Designing a minibinder against Rickettsia conorii uridylate kinase

The target is uridylate kinase from Rickettsia conorii: MISDINALKYKKVLLKVSGEALMGDKQFGHEYDVIKKIAIDIKEVIDLGVEVAIVVGGGNIYRGINAALVGMDRASADYIGMLATVINALTLQNVMESLNIYTRVLSAIPMMSVCEPYIRRKAKRHMEKKRVVIFAGGTGNPFCTTDSAAVLRAIEMNCDILLKATQVDGVYDSDPKKNPDAKKYFTISYKDVITNNLQVMDTAAIAVARENKLPIRVFSIKEQGNFARVIQDKGEYTTIEA

The starting binder is: GEAREFFDVLLELAREHFENNSKNFPAILVILDQMHRIPSDDAPPSDREAAREFAAEMQRLADEYAREQQ

Computed backbone of the complex, before any changes:
Amino acid sequence: MISDINALKYKKVLLKVSGEALMGDKQFGHEYDVIKKIAIDIKEVIDLGVEVAIVVGGGNIYRGINAALVGMDRASADYIGMLATVINALTLQNVMESLNIYTRVLSAIPMMSVCEPYIRRKAKRHMEKKRVVIFAGGTGNPFCTTDSAAVLRAIEMNCDILLKATQVDGVYDSDPKKNPDAKKYFTISYKDVITNNLQVMDTAAIAVARENKLPIRVFSIKEQGNFARVIQDKGEYTTIEA
Amino acid sequence: GEAREFFDVLLELAREHFENNSKNFPAILVILDQMHRIPSDDAPPSDREAAREFAAEMQRLADEYAREQQ
């Protein structure tokens, strides 16, 4: 079944997935059945004719080595985190290609024996050829978050929207795990996210998205098929926009 | 010390990817090798021994992977 791509509101998207989404119930590392579930969700969106780029975090690996990182300077710890994202990108690529999803990993940290370097024009060409692009190595600079990297890459690829996959089905006015009366926003402005100090993304990432009018949609990756639902304006989510 | 715990986590990641028969396994080993080199150059003797043990086990996994691909 092929949807009419001209009817879809979002034709090019970037999906940000936390590293923690890859580990299932493990203390760190990779739960391959969970990763396969995520890859199936991505395939469903690709089958709608949507161009997909991905940024994956490194937290599932960072958590396993956190004790060792306490004794390191921040720049070294951040570099290990960036390398962790390359591992996660390659792991996701392997699973996605087992499902016949043509996938390219592009790293902001030059690792020529491992994967392609990030070059903006080549990344755009991969997406035009219907390859999924996974951006690894964050921005390649310490002190930058993977959410900031995701915003930057989405703007560079001219994505219509950034989708942030989380464990919670949107942005709430207070922590819904601690307050049963917390209310979910259907939409919220960039300004209100910042002024209300809502812990959805770092302020720098929100500011860049605001300046470039990049909508951000927050949704839960936990339920199978949610990615496809939320890009079609179905299911539960919050959209951050002007 | 703390370096040995760090190397043990990296080895577990290597074994995890080996057990899952990943086509990207050689690339994973390159990254893990780079990670293990980031801790201080002023490592005490016990940490240098742990680093040598890490390198040996990584080489063993690489050799085993290569044999399985033939």

All structures here, and all verdicts on whether mutations strengthen, weaken or preserve binding, are computed rather than measured.

1. Q: The starting binder is the first template. Its Val9 touches target Phe28, Gly64 and Ile65, while its Glu16 forms a salt bridge with target Lys26 and hydrogen bonds with His30. What follows from mutating Val9 to Thr and Glu16 to Tyr? A: The design ranks far worse, so the template stays. The binder shifts: Tyr16 reaches target Tyr32 and Asn94, Thr9 only grazes the target, and binder Glu12 and Leu13 leave target Phe28. Losing both polar anchoring and nonpolar packing probably unsettles the first helix.

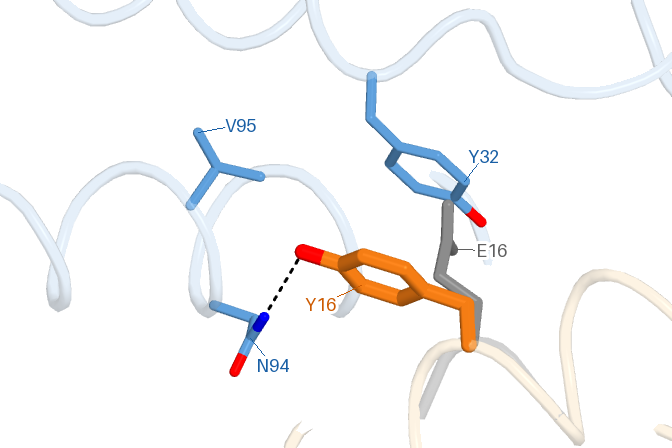
Glu16 to Tyr is shown near target Tyr32 and Asn94, with the old binder overlaid on the new pose, the old side chain gray, the new one orange and target residues blue. Throughout, dashed lines are the polar contacts of just the one model drawn; some don't hold up in repeat predictions, and the text doesn't count them.

2. Q: In the binder's second helix, Ala27 touches target Val114, and Ile31 lies against Leu83, Val86, Ile87, Met111 and Val114. How does a design with Ala27 to Lys and Ile31 to Val fare? A: It ranks better and becomes the template. Lys27 reaches target Leu90 as well as Val114, and Val31 keeps every earlier partner except Val86. Lysine's long hydrocarbon stem may cover this hydrophobic patch better, though neither mutation is tested alone.

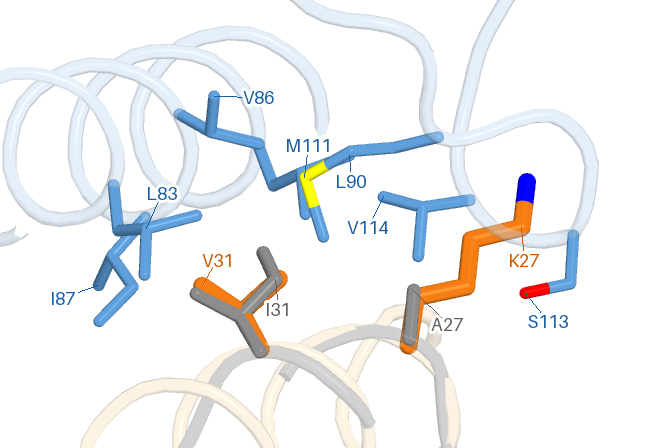
Ile31 to Val and Ala27 to Lys appear with target Leu83, Ile87, Leu90, Met111 and Val114.

3. Q: Binder Asn20 rests against target Tyr32. In the following loop, Ser22 grazes target Asn94, and the Lys23 backbone hydrogen bonds to it. What comes of Asn20 to Leu, Ser22 to Val and Lys23 to Arg? A: A weaker binder is expected, and the template stands. Leu20 still meets Tyr32 and Val22 leans on Asn94, but Arg23 has no lasting contact. Trading a hydrogen bond for nonpolar contact may suit this polar spot poorly.

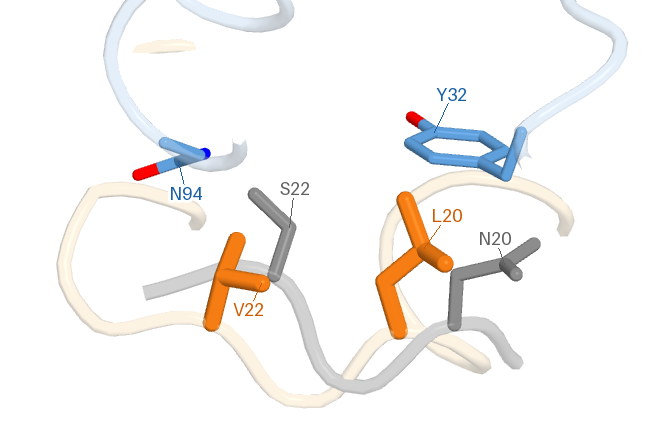
Ser22 to Val and Asn20 to Leu are drawn beside target Tyr32 and Asn94.

4. Q: Binder Glu16 engages target Lys26 and His30, Lys27 touches target Leu90 and Val114, and Ile28 touches target Ile87 and Leu90. What is the effect of Glu16 to Tyr, Lys27 to Tyr and Ile28 to Thr? A: The modelled interface deteriorates sharply, and none is kept. Tyr16 lies against His30 without the salt bridge or hydrogen bonds, Tyr27 retains only Val114, and Thr28 hardly reaches Leu90. Both helices give up contacts, which may explain the size of the drop.

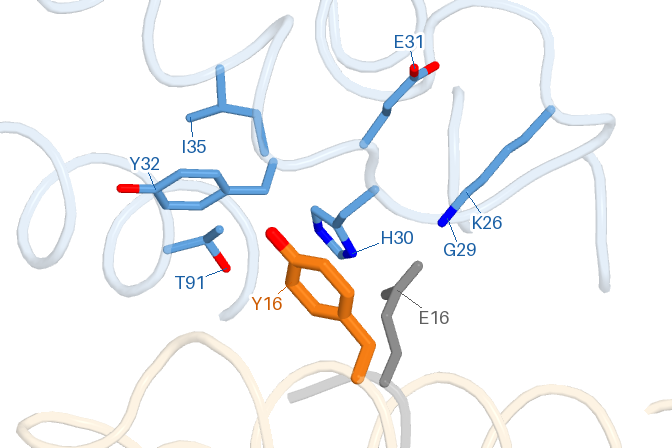
Glu16 to Tyr is shown among target Lys26, Gly29, His30 and Tyr32.

5. Q: Binder Glu12 touches target Phe28, Glu16 pairs with target Lys26, and Met35 meets target Leu83. How do Glu12 to Gln, Glu16 to Lys and Met35 to Phe compare with the template? A: They are expected to reduce affinity greatly and are dropped. Phe35 adds target Ile80, but Gln12 disengages and Lys16 puts a positive charge near Lys26. Turning attraction into repulsion is a likely contributor.

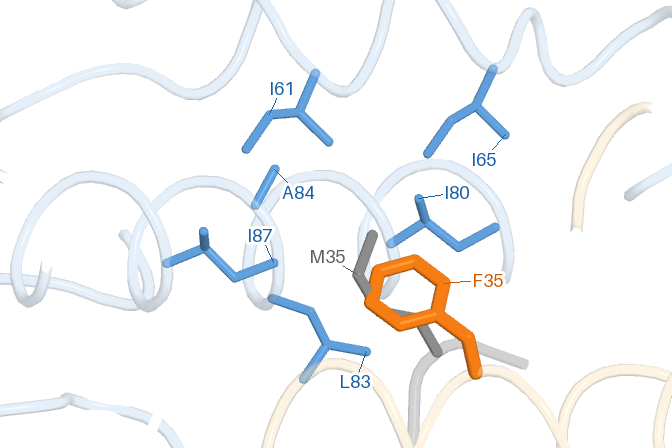
Met35 to Phe appears with target Ile80, Leu83, Ala84 and Ile87.

6. Q: Binder Leu13 touches target Phe28 and Ile61, His17 meets target His30 and hydrogen bonds to Tyr32 and Thr91, and Ile38 touches target Tyr79 and Ile80. What happens with Leu13 to Tyr, His17 to Asn and Ile38 to His? A: The calculation disfavors this design, leaving the template in place. Tyr13 and His38 keep their partners, and Tyr13 adds a hydrogen bond to the Ile61 backbone. Asn17 holds only Tyr32, so lost contact with His30 and Thr91 may matter, as may the extra polarity beside hydrophobic target residues.

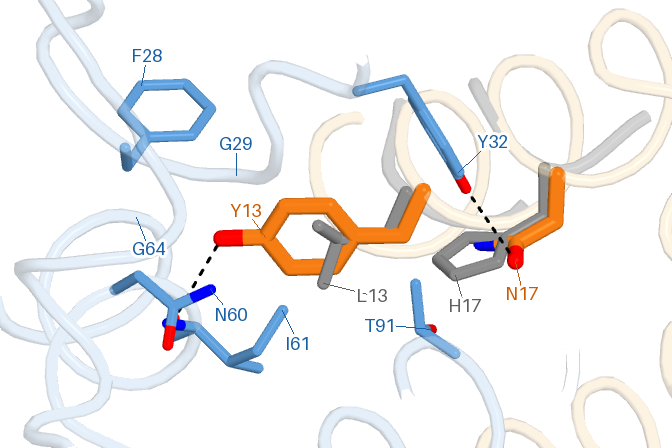
Leu13 to Tyr and His17 to Asn are drawn with target Phe28, Tyr32, Ile61 and Thr91.

7. Q: Binder Glu16 bonds to target Lys26 and His30, Asn20 touches target Tyr32, and Lys27 spans target Leu90 and Val114. Where do Glu16 to Trp, Asn20 to Leu and Lys27 to Tyr leave the design? A: It ranks about the same, and the template is retained. Trp16 lies across target His30, Tyr32 and Thr91, Leu20 keeps Tyr32, and Tyr27 keeps Val114. The broad tryptophan ring, along with a new hydrogen bond from binder Ser22 to target Asn94, may offset the lost glutamate bonds.

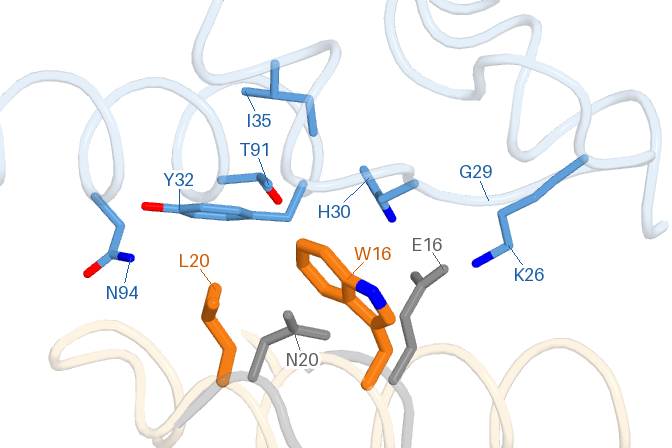
Glu16 to Trp and Asn20 to Leu are shown near target Lys26, His30, Tyr32 and Thr91.

8. Q: Binder Leu13 sits against target Phe28 and Ile61, Phe18 has no consistent target partner, and Ser22 grazes target Asn94. What results from Leu13 to Phe, Phe18 to Lys and Ser22 to Asp? A: The modelled interface improves, making this the new template. Phe13 adds target Gly29, Asp22 hydrogen bonds to target Tyr32 and Asn94, and Lys18 stays off the interface. Binder His17 loses its bond to Tyr32 but settles against target Thr91. Fuller packing and the new loop bonds plausibly help, although their shares cannot be separated.

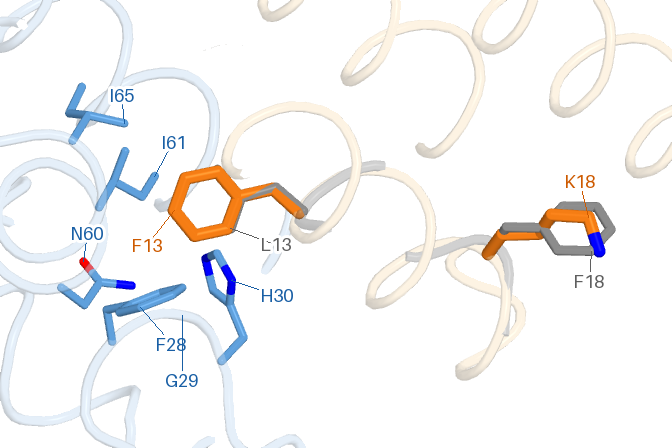
Leu13 to Phe and Phe18 to Lys appear with target Phe28, Gly29 and Ile61.

9. Q: Binder Glu2 and Asn21 make no lasting contact, while the Lys23 backbone bonds to target Asn94. What do Glu2 to Ala, Asn21 to Val and Lys23 to Asp do? A: The design ranks worse and is set aside. Ala2 brushes target Ala68, Val21 stays clear, and Asp23 keeps the backbone bond. The cost may be indirect, since binder Phe13 and Glu16 both leave target Gly29, and Glu16 loses a hydrogen bond to target His30.

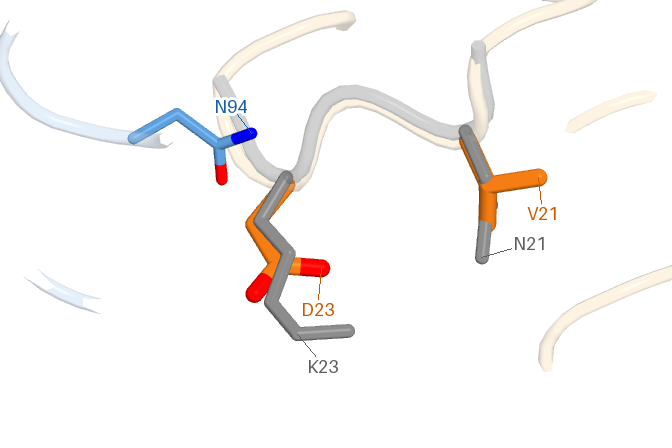
Lys23 to Asp and Asn21 to Val are drawn with target Asn94.

10. Q: Binder Asn20 touches target Tyr32, and neighbouring Asn21 has no regular partner. How do Asn20 to Met and Asn21 to Val fare? A: A much weaker binder is expected, so the template is unchanged. Met20 touches target His30 and Tyr32, and Val21 meets Asn94. However, binder Glu12 leaves target Phe28, and Glu16 loses target Gly29 and its bond to the His30 backbone. The new contacts may come at the expense of how the first helix sits.

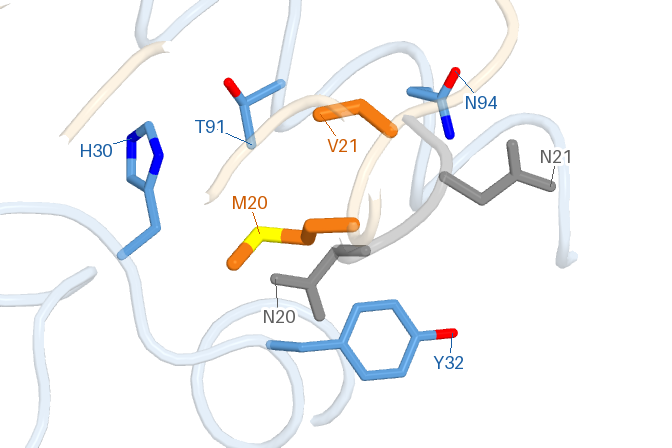
Asn20 to Met and Asn21 to Val are shown beside target His30, Tyr32, Thr91 and Asn94.

11. Q: Binder His17 touches target His30 and bonds to Thr91, Asn21 is unengaged, and Met35 now lies against target Ile80, Leu83, Ala84 and Ile87. What follows from His17 to Leu, Asn21 to Val and Met35 to Ile? A: The combination is disfavored by the calculation and discarded. Val21 gains target Tyr32, Thr91 and Asn94, but Leu17 makes only glancing contacts, and Ile35 touches just Ile65 and Leu83 of the target. Leucine cannot replace the hydrogen bond, and branched isoleucine may fit less well than flexible methionine.

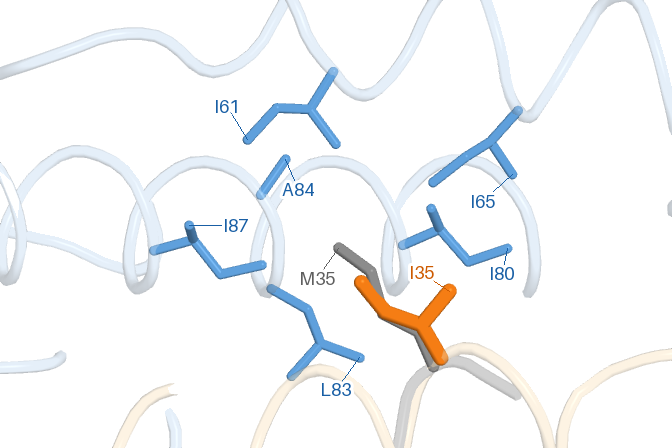
Met35 to Ile appears among target Ile65, Ile80, Leu83, Ala84 and Ile87.

12. Q: Binder Glu2 lies off the interface, while Phe6 covers target Ile65, Ala68 and Met72. What is the effect of Glu2 to Ala and Phe6 to Ala? A: The pair is expected to reduce affinity and is not carried forward. Ala2 picks up target Ala67, but Ala6 reaches only Ile65. A methyl group probably leaves bare much of the hydrophobic surface that the ring covers.

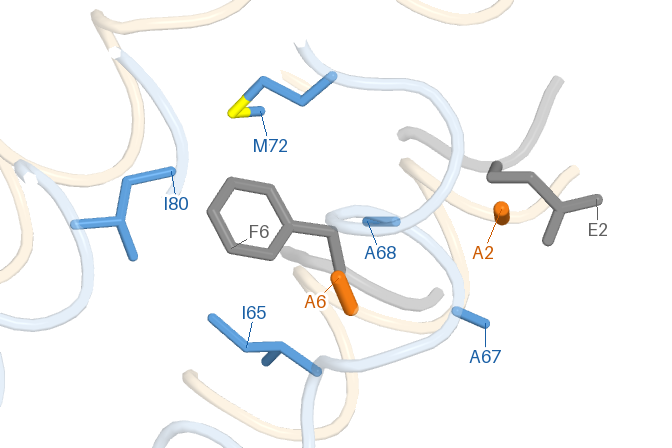
Phe6 to Ala and Glu2 to Ala are drawn with target Ile65, Ala67, Ala68 and Met72.

13. Q: Binder Asp22 hydrogen bonds to target Tyr32 and Asn94, and the Lys23 backbone also bonds to Asn94. What comes of Asp22 to Asn and Lys23 to Ser? A: The ranking is essentially unchanged, and the template stays. Asn22 bonds to target Tyr32 and Thr91, while Ser23 keeps the backbone bond and adds another to Asn94. This suggests that hydrogen bonding matters more here than these particular charges.

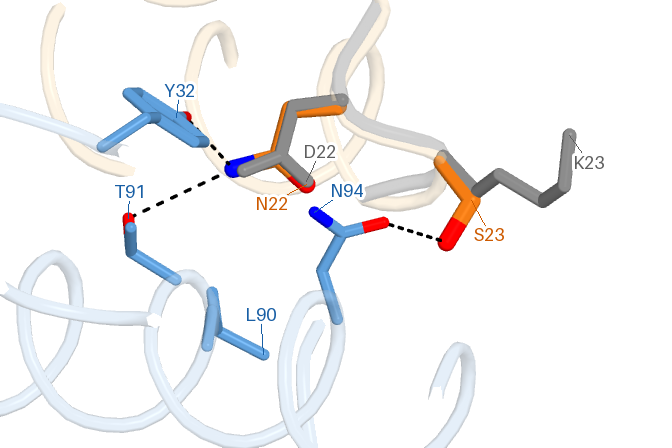
Asp22 to Asn and Lys23 to Ser are shown near target Tyr32, Thr91 and Asn94.

14. Q: Binder Glu2 has no firm contact, and His17 rests against target His30 and Thr91, hydrogen bonding to the latter. How does a design with Glu2 to Ala and His17 to Leu rank? A: It ranks worse, and the template holds. Ala2 skims target Ala68, Leu17 only brushes its target neighbours, and binder Glu16 loses its bond to the His30 backbone. Losing histidine's polar ring is a plausible cause, though every design containing Ala2 also ranks worse.

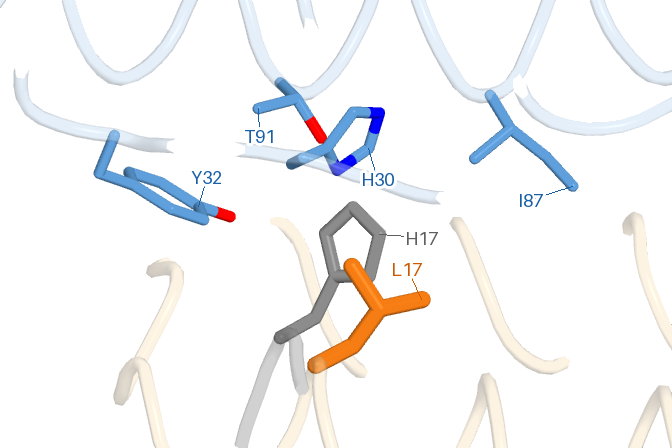
His17 to Leu appears with target His30, Tyr32, Ile87 and Thr91.

15. Q: Binder Phe6 covers target Ile65, Ala68 and Met72, Asn24 bonds to target Gln93 and the Leu90 backbone, and Met35 touches target Ile80, Leu83, Ala84 and Ile87. What happens with Phe6 to Ile, Asn24 to Ser and Met35 to Trp? A: The calculation strongly disfavors the design, and it is not adopted. Ile6 misses Met72, Ser24 makes neither hydrogen bond, and Trp35 trades Ala84 and Ile87 for target Ile61 and Ile65. Lost loop bonds and a bulky ring that may displace the first helix could both contribute.

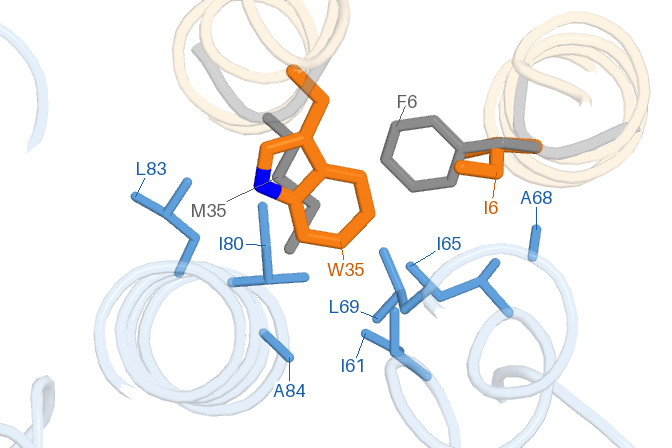
Met35 to Trp and Phe6 to Ile are drawn among target Ile61, Ile65, Ala68, Ile80 and Leu83.

The best design overall is design 8, which ranks far better than the start and has a confidently predicted interface. It carries Leu13 to Phe, Phe18 to Lys, Ser22 to Asp, Ala27 to Lys and Ile31 to Val.

Its sequence is: GEAREFFDVLLEFAREHKENNDKNFPKILVVLDQMHRIPSDDAPPSDREAAREFAAEMQRLADEYAREQQ

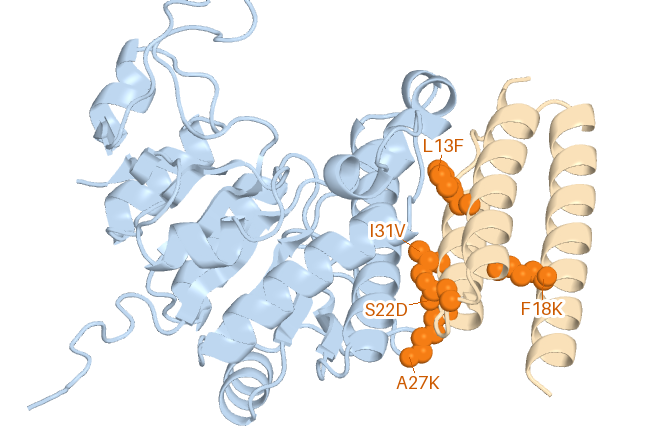
The final complex is shown with the target pale blue, the binder pale orange and the side chains that differ from the start as orange spheres.

For this target, the predictions favor nonpolar packing from both interface helices. On the first, binder Phe6, Val9 and Phe13 cover target Phe28, Ile61, Ile65 and their surroundings. On the second, the stem of Lys27 joins Ile28, Val31 and flexible Met35 over target Leu83, Ile87, Leu90 and Val114.

Between these stretches, polar side chains are favored: Glu16 for target Lys26 and His30, His17 for target Thr91, Asp22 for target Tyr32 and Asn94, and Asn24 for target Gln93 and the Leu90 backbone. Trp16 and Asn22 are each tolerated in the combination tested.

Because the mutations come in groups, the cautions are inferences. The predictions argue against lysine or tyrosine at binder position 16, smaller side chains at 6, threonine at 9 or 28, leucine or asparagine at 17, valine at 21 or 22, and branched or aromatic residues at 35. New contacts are no guarantee of improvement, especially when the first helix loosens its hold on target Phe28 through His30.